# Shaping a minibinder against a DUF2147 protein

An arginine stands out in this site, on a strand of the target where it meets two aromatic rings and a methionine from the starting binder. The target is a DUF2147 domain-containing protein from Aureimonas endophytica, and the binder is a 65-residue minibinder.

Target sequence: MAAPPKPADETVDGGAIARPCEVTMTRRLLAVLLAVSALGHPAAAAEPILGDWLIPNGEIATAKACGPSFCIIAASGKYKGRQVARVSGTAPLYLGEVIDPTTGKSYEGSAKVEGASLTLKGCAFKIVCRSHVWKRR

Starting binder sequence: QKFNAKEFMSLFGPGYKFEPNEKLTLSPKQLKQAIEIAESLYEDGEYEAYEKLSKFIIRQLKKQQ

Predicted starting complex, target first:
């Protein structure tokens, strides 16, 4: 009892506070303008995820721009034409979802591009993940 | 709703690697689900993945102590 918590005289709550989320109206037009900004999408050649990827089973998947995202489409095989991923961001790690074309079920996922390799990862229930490495065609 | 290791992302060919999502902190609901996933991995013969997930579950439980 000789050590009361008083030493924690933390003036602390200097009111530094709680503004962060509450500044909704400063979602001002400025932020929107920056988001829309001229960059739009980098040139196709500038995003390393774009192009054809060889899956170890011998099939091809193609990554292309789809709005603000990148969609990966099966380009050959039984599921030709089906979307198998949709991810966003910039190299080297793109985040989004992986879609099983057999069931249509989506999983939280990512694509990581390192040189000529694309690592595609999908996670079931966010708990366990399965990943595979594709090679640039 | 039961996890099926044989079907999970199996169409991308061989060379898959199963791993726990090491960045995740399991809620009580997710802990129960993780145990069910581990059982499915074991039943489907994915023993290496089973061991990794089981160790991950144990680490999560030890954090609560």
């Amino acid at each position: 009892m000789a050590a009361p918590p008083k030493p924690a005289d933390e003036t602390v709550d200097g009111g530094a506070i709680a503004r962060p989320c509450e500044v909704t109206m400063t979602r001002r037009l400025l932020a929107v303008l920056l988001a829309v900004s001229a960059l739009g999408h980098p040139a196709a050649a500038a995003e390393p995820i774009l192009g054809d990827w060889l899956i170890p089973n011998g099939e091809i998947a193609t990554a292309k721009a789809c709005g603000p995202s990148f969609c990966i489409i099966a380009a050959s095989g039984k599921y030709k034409g089906r979307q198998v991923a949709r991810v966003s961001g910039t190299a080297p790690l793109y985040l989004g979802e992986v879609i099983d074309p057999t069931t249509g079920k989506s999983y939280e996922g990512s694509a990581k591009v390192e040189g000529a390799s694309l690592t595609l990862k999908g996670c079931a229930f966010k708990i366990v993940c399965r990943s595979h490495v594709w090679k640039r065609r | 709703q039961k996890f099926n290791a044989k079907e999970f992302m199996s169409l991308f060919g061989p060379g898959y690697k199963f791993e726990p999502n090491e960045k995740l902190t399991l809620s009580p609901k997710q802990l129960k689900q993780a145990i069910e996933i581990a059982e499915s991995l074991y039943e489907d013969g994915e023993y290496e993945a089973y061991e990794k997930l089981s160790k991950f579950i144990i680490r999560q439980l030890k954090k609560q102590q």

The arginine is the target's Arg130. A loop near the binder's N-terminus lies against it, a short binder strand pairs with the target's backbone on either side of it, and the binder's first helix rests on the target's Phe125 and Ile127. Every structure and every shift in binding described here comes from computation, with nothing measured at the bench.

## 1. Aspartate in place of Ala49

Ala49 sits in the binder's second helix and has no consistent contact with the target. With aspartate there, predicted binding is much weaker. The mutant has no reliable pose to inspect, but a charge here may disturb the binder's own helical packing.

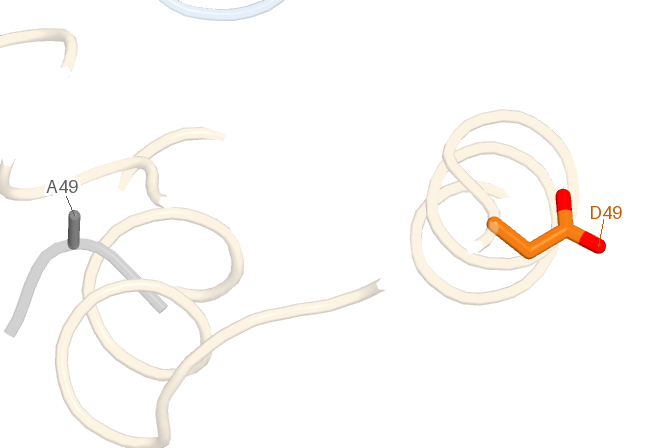
Aspartate (orange) in place of Ala49 (gray), laid onto the earlier pose, with no target residue (blue in the close-ups) near enough to draw. Each close-up shows one of several predicted models, with close polar atoms joined by dashes; the text goes by what most predictions agree on, which may be fewer bonds.

## 2. Glutamine in place of Phe8

Phe8, in the binder's loop, lies against the target's Tyr107, Cys123, Ala124 and Arg130, and its backbone hydrogen-bonds to that arginine. Glutamine makes predicted binding far weaker, and the binder can no longer be placed with confidence. A flexible, polar amide is probably a poor substitute for a broad hydrophobic ring on this patch.

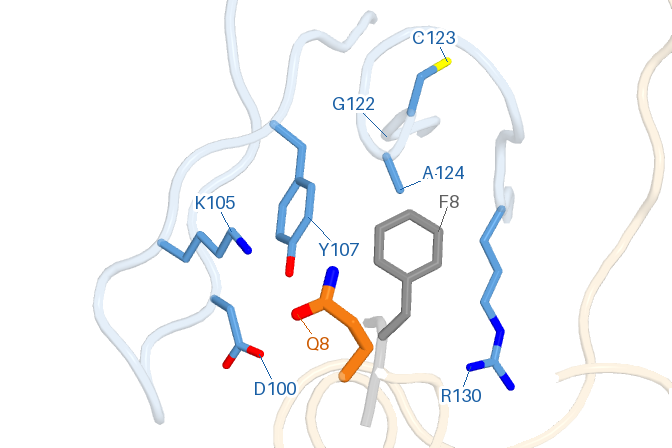
Glutamine in place of Phe8, laid onto the earlier pose beside the target's Tyr107, Cys123, Ala124 and Arg130.

## 3. Tryptophan in place of Phe8

The same phenyl ring, next to the target's Tyr107 and Arg130, now becomes an indole. Predicted binding is about the same, so Phe8 stays. Tryptophan keeps the old contacts and reaches the target's Val128 and Cys129, while the binder's Met9 comes away from Arg130. The patch seems to accept either aromatic, with no net reward for extra size.

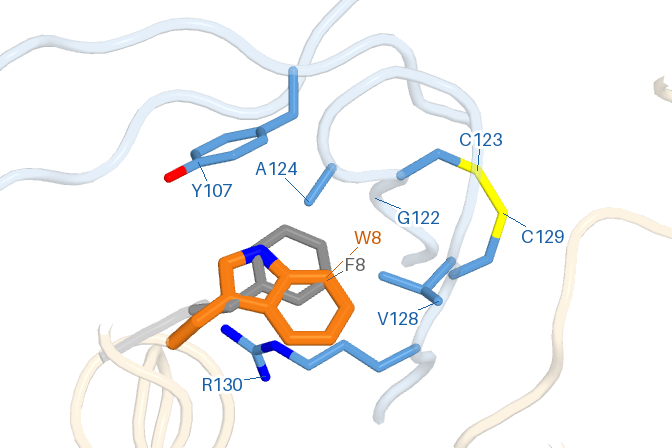
Tryptophan in place of Phe8, with the target's Tyr107, Val128, Cys129 and Arg130.

## 4. Glycine in place of Glu7

Glu7 of the binder's loop only grazes the target's Asp100. Removing its side chain leaves predicted binding essentially unchanged, and the substitution is not kept. Glycine makes the same marginal contact, suggesting that the glutamate contributes little in this design.

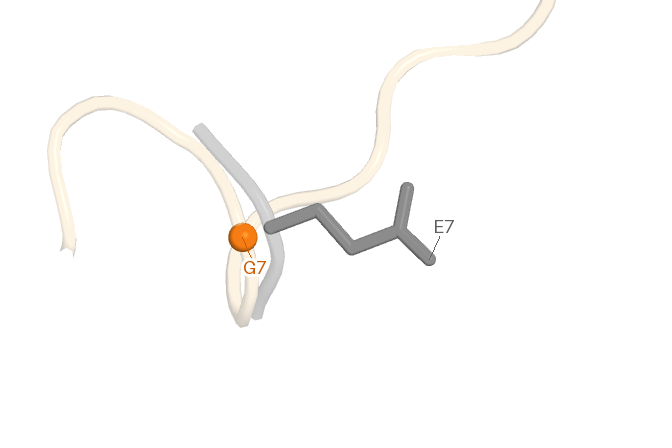
Glycine in place of Glu7, with no target residue close enough to show.

## 5. Glutamine in place of Glu19

Glu19, on the binder's strand, pairs backbone to backbone with the target's Cys129. Predicted binding hardly moves with glutamine, so glutamate remains. The pairing survives, as one would expect of a main-chain bond, and the binder's Met9 picks up the target's Lys121. The negative charge appears dispensable.

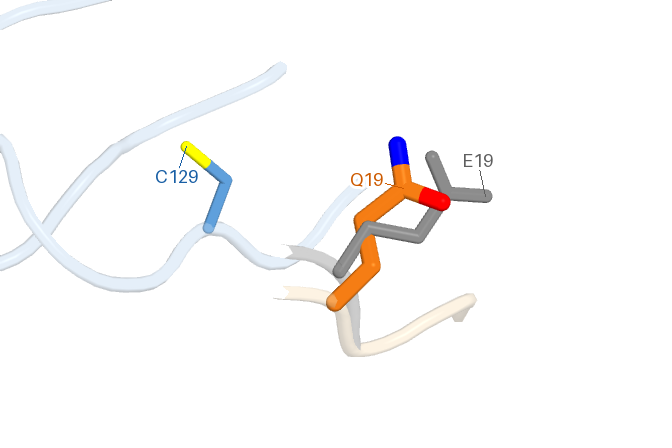
Glutamine in place of Glu19, opposite the target's Cys129.

## 6. Glutamate in place of Leu53

Leu53, in the binder's second helix, just brushes the target's Ile127. The glutamate mutant has weaker predicted binding and no dependable pose. A carboxylate may be unwelcome among hydrophobic side chains, whether the binder's own or the target's. The starting sequence is still the best design so far.

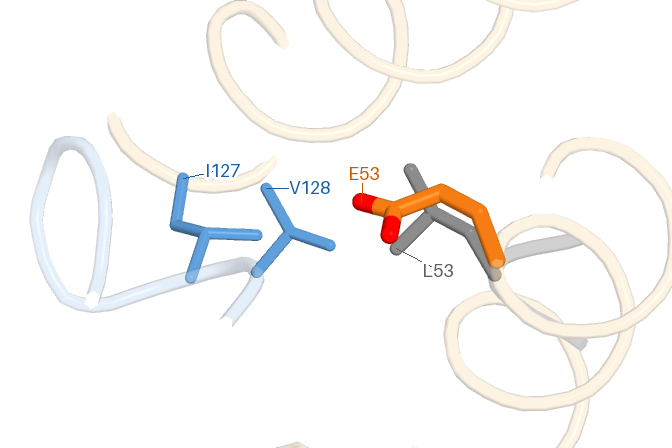
Glutamate in place of Leu53, laid onto the earlier pose near the target's Ile127 and Val128.

## 7. Tyrosine in place of Phe18

Phe18 projects from the binder's strand onto the target's Val128, and tyrosine adds only a hydroxyl to it. Predicted binding is much stronger, making this mutant the best design so far.

The ring now rests on the target's Arg130 instead of Val128, and the tyrosine hydrogen-bonds to the arginine. The backbone of the binder's Met9 also gains a bond to Arg130. The likely explanation is that tyrosine offers arginine both a flat face and an oxygen acceptor, holding it where the loop can engage it too.

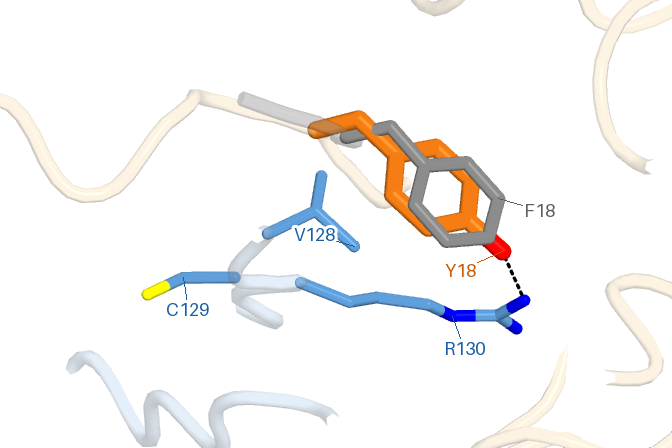
Tyrosine in place of Phe18, with the target's Val128, Cys129 and Arg130.

## 8. Asparagine in place of Phe12

With Tyr18 carried forward, the binder's loop residue Phe12 occupies a pocket lined by the target's Ile55, Val84, Leu120, His132 and Trp134. Asparagine gives weaker predicted binding. It still touches His132 and Trp134 and hydrogen-bonds to the latter, but it leaves the aliphatic residues behind. The backbone of the binder's Met9 also switches from the target's Arg130 to Asp100. The new polar bonds apparently cannot pay for the lost hydrophobic packing.

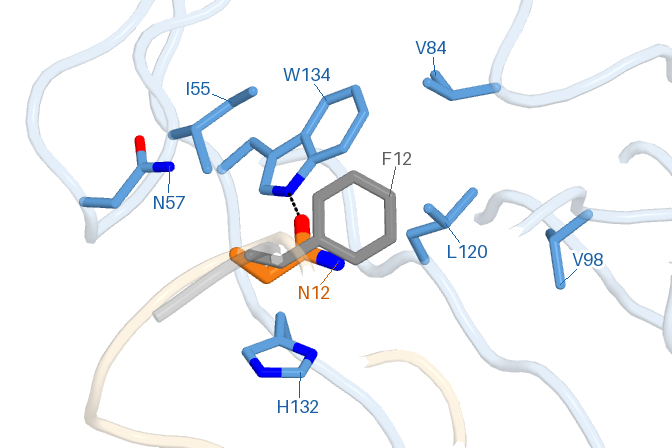
Asparagine in place of Phe12, among the target's Ile55, Val84, Leu120, His132 and Trp134.

## 9. Tyrosine in place of Leu11

Next door in the binder's loop, Leu11 touches the target's Asp100 and Pro101, and its backbone bonds to Asn57. Tyrosine makes predicted binding far stronger and joins Tyr18 in the best design so far.

The new ring keeps Pro101 and extends to the target's Ile55, Tyr79 and Val84. The backbones of the binder's Tyr11 and Met9 both gain bonds to Asp100, while Met9 reaches the target's Tyr107 and the binder's Glu7 meets Thr103. A larger, flatter side chain probably spans a surface that leucine cannot, seating the whole loop more closely.

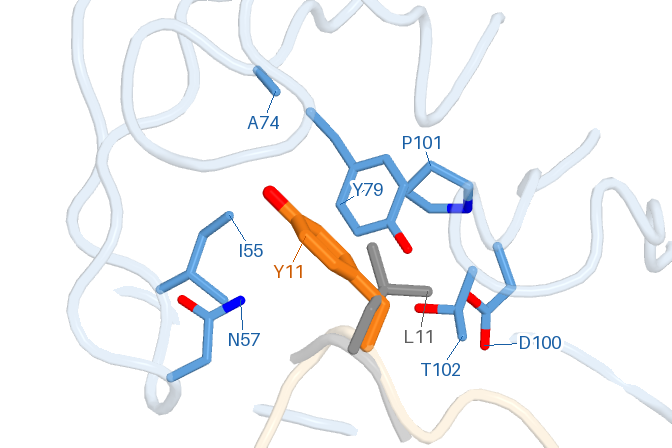
Tyrosine in place of Leu11, with the target's Ile55, Asn57, Tyr79, Asp100 and Pro101.

## 10. Tryptophan in place of Lys17

Lys17, on the binder's strand, meets the target through a main-chain bond with Ser131. Predicted binding becomes much weaker with tryptophan. The indole settles on the target's Val128 and Arg130, and the pairing slips by a residue: the binder's Tyr16 now bonds to Ser131, and its Tyr18 to the target's Cys129. Tyr16 also loses its hold on the target's Arg130 and His132. This change of register probably costs more than the indole gains.

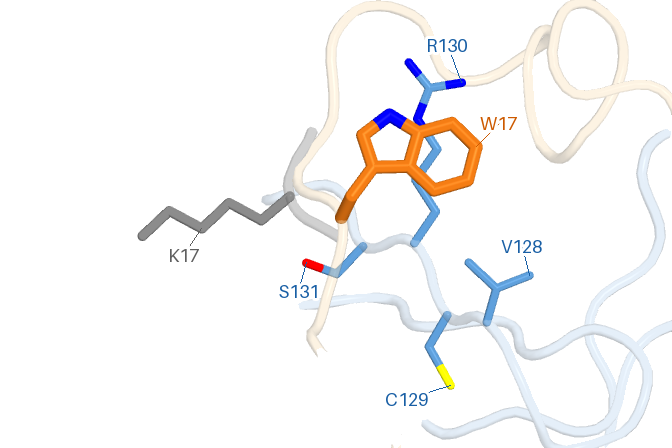
Tryptophan in place of Lys17, alongside the target's Val128, Cys129, Arg130 and Ser131.

## 11. Lysine in place of Glu19

This substitution reverses the charge of the binder residue paired with the target's Cys129. The result is far weaker predicted binding. The backbone bond persists, but the binder's Tyr18 loses its hydrogen bond to the target's Arg130. Since neutral glutamine is tolerated in the starting design, the trouble may be the arrival of a positive charge near the arginine.

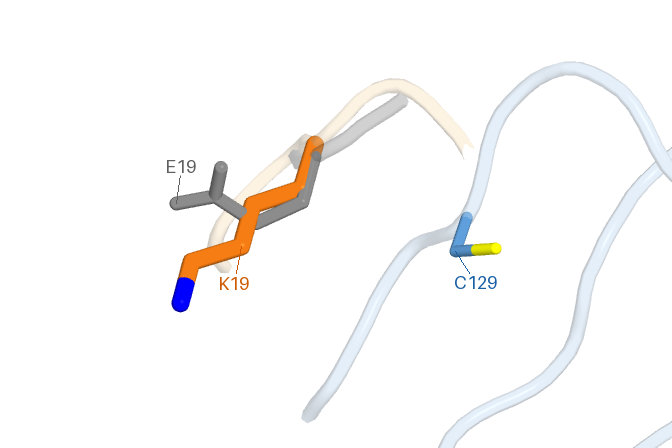
Lysine in place of Glu19, opposite the target's Cys129.

## 12. Asparagine in place of Tyr11

The binder's Tyr11 spans the target's Ile55, Tyr79, Val84 and Pro101. With asparagine, predicted binding is much weaker. The amide hydrogen-bonds to the target's Asp100 and Thr102 but no longer reaches Ile55 or Val84, and the binder's Glu7 loses a salt bridge with the target's Lys105. Hydrophobic coverage seems to matter more here than side-chain hydrogen bonds.

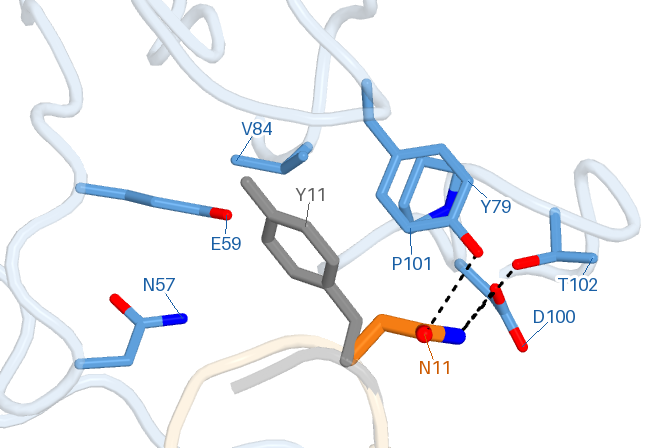
Asparagine in place of Tyr11, with the target's Tyr79, Val84, Asp100, Pro101 and Thr102.

## 13. Alanine in place of Leu53

Alanine trims back the binder's Leu53, which has only a glancing contact with the target's Ile127. Predicted binding is far weaker. Alanine makes no lasting contact, and the backbone of the binder's Gly13 loses its bond to the target's Arg130. These small changes hardly explain so large an effect; leucine may be supporting the binder's own fold.

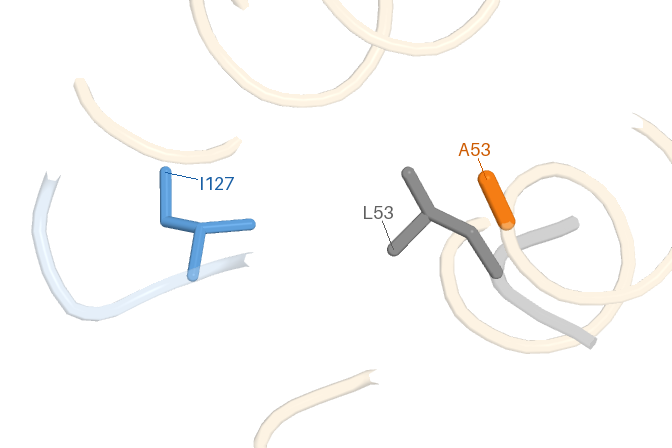
Alanine in place of Leu53, near the target's Ile127.

## 14. Methionine in place of Leu53

Here the same leucine, at the edge of the target's Ile127, gives way to a longer, unbranched side chain. There is little change in predicted binding, and Leu53 is retained. Methionine touches the target's Val128, while the binder's Ala34 loses Ile127. Taken with glutamate and alanine, this suggests that the position needs hydrophobic bulk more than a particular shape.

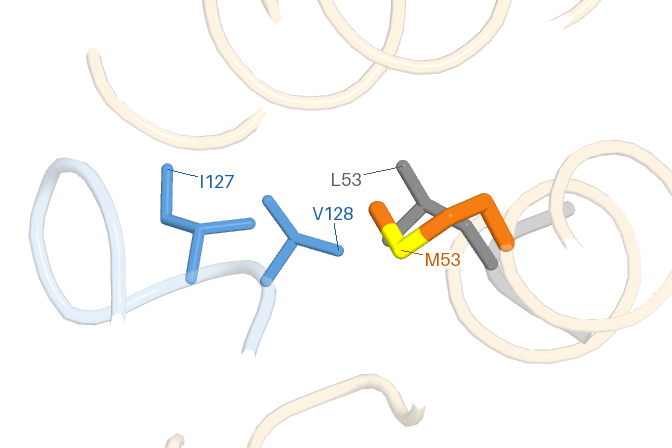
Methionine in place of Leu53, with the target's Ile127 and Val128.

## 15. Arginine in place of Lys17

The binder's Lys17, paired with the target's Ser131, is exchanged for another long, basic residue. Predicted binding holds about level, so lysine stays. Arginine preserves the backbone bond, perhaps because, unlike tryptophan, it has little tendency to seek out the hydrophobic surface nearby.

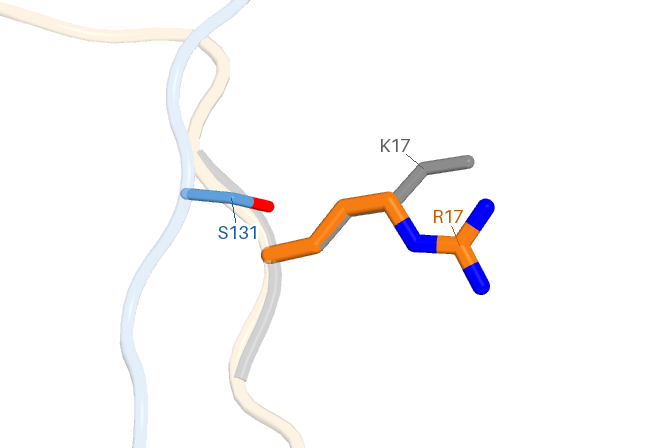
Arginine in place of Lys17, opposite the target's Ser131.

## 16. Histidine in place of Tyr11

Histidine puts a different ring where the binder's Tyr11 meets the target's Ile55, Tyr79, Val84 and Pro101. This mutant's predicted binding is much weaker. The imidazole keeps Tyr79 and Pro101 and bonds to the target's Glu59, but like asparagine it misses Ile55 and Val84, and the salt bridge from the binder's Glu7 disappears. A small, polar ring is apparently not enough.

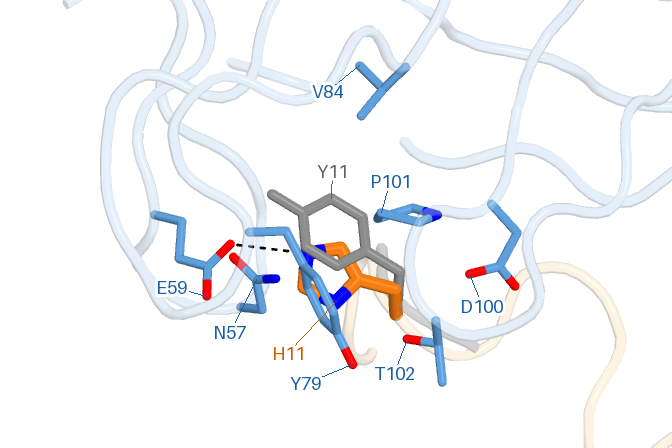
Histidine in place of Tyr11, with the target's Glu59, Tyr79, Val84 and Pro101.

## 17. Valine in place of Met9

Met9 in the binder's loop lies against the target's Tyr107, Gly122, Arg130 and His132, with a backbone bond to Asp100. Valine leaves predicted binding weaker. It loses His132 and the Asp100 bond, and the binder's Tyr11 comes off the target's Ile55. The short, branched side chain probably lacks the reach of methionine and shifts the loop around it.

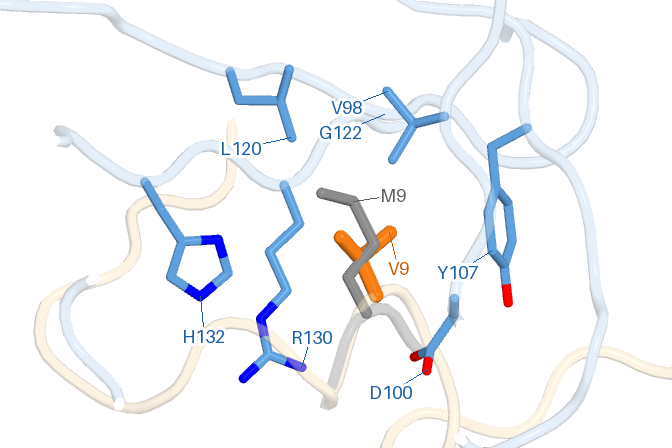
Valine in place of Met9, among the target's Asp100, Tyr107, Gly122, Arg130 and His132.

## 18. Leucine in place of Phe12

The binder's Phe12 now contacts the target's Ile55, Val84, Val98, Leu120, His132 and Trp134, and its backbone pairs with Asn57. Predicted binding is far weaker with leucine. It keeps the pairing but falls short of Val84, Val98 and Leu120, and the binder's Met9, Ser10 and Tyr11 all give up contacts. As with asparagine, the likely cause is an underfilled pocket, which hydrophobicity alone does not remedy.

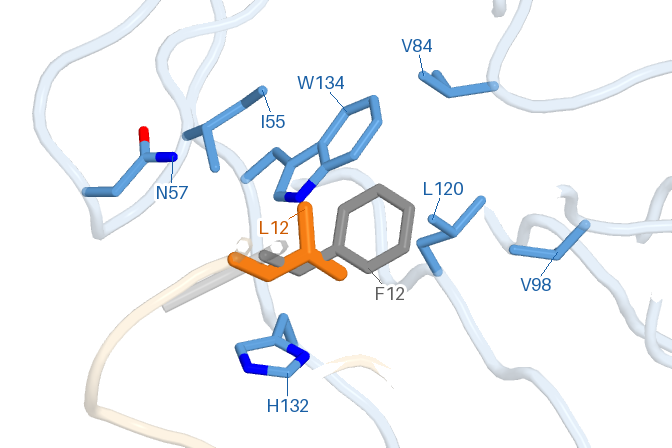
Leucine in place of Phe12, among the target's Ile55, Val84, Val98, Leu120, His132 and Trp134.

## What this target wants from a binder

The best design overall carries tyrosine in place of Leu11 and tyrosine in place of Phe18. Its predicted binding is much stronger than that of the starting design, and its interface is modelled with confidence.

Final binder sequence: QKFNAKEFMSYFGPGYKYEPNEKLTLSPKQLKQAIEIAESLYEDGEYEAYEKLSKFIIRQLKKQQ

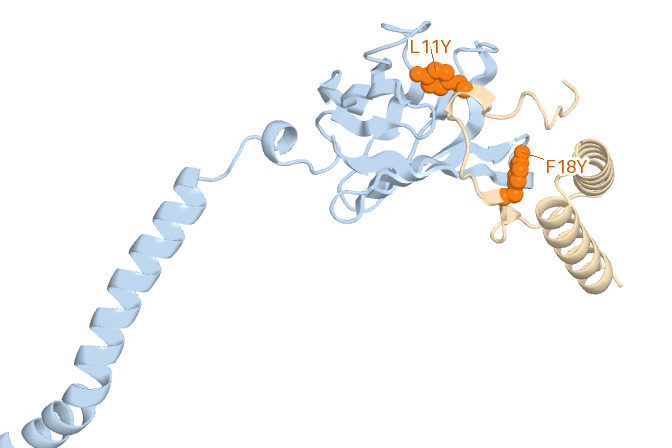
The final complex, with the target pale blue, the binder pale orange and the binder's Tyr11 and Tyr18 side chains as orange spheres.

The predictions favor a binder loop rich in large hydrophobic and aromatic side chains. Position 8 takes phenylalanine or tryptophan, and position 9 prefers methionine to valine. Tyrosine at 11 reaches the target's Ile55 and Val84, and phenylalanine at 12 fills the pocket down to the target's Leu120. The smaller replacements tried at these positions all weaken predicted binding, even when they add hydrogen bonds.

On the binder's strand, the predictions favor tyrosine at 18 to engage the target's Arg130, flanked by residues that keep the backbone pairing in register. That means lysine or arginine at 17, avoiding tryptophan, and glutamate or glutamine at 19, avoiding lysine. Behind the interface, they favor leucine or methionine at 53 and alanine at 49, with acidic side chains kept out of both positions.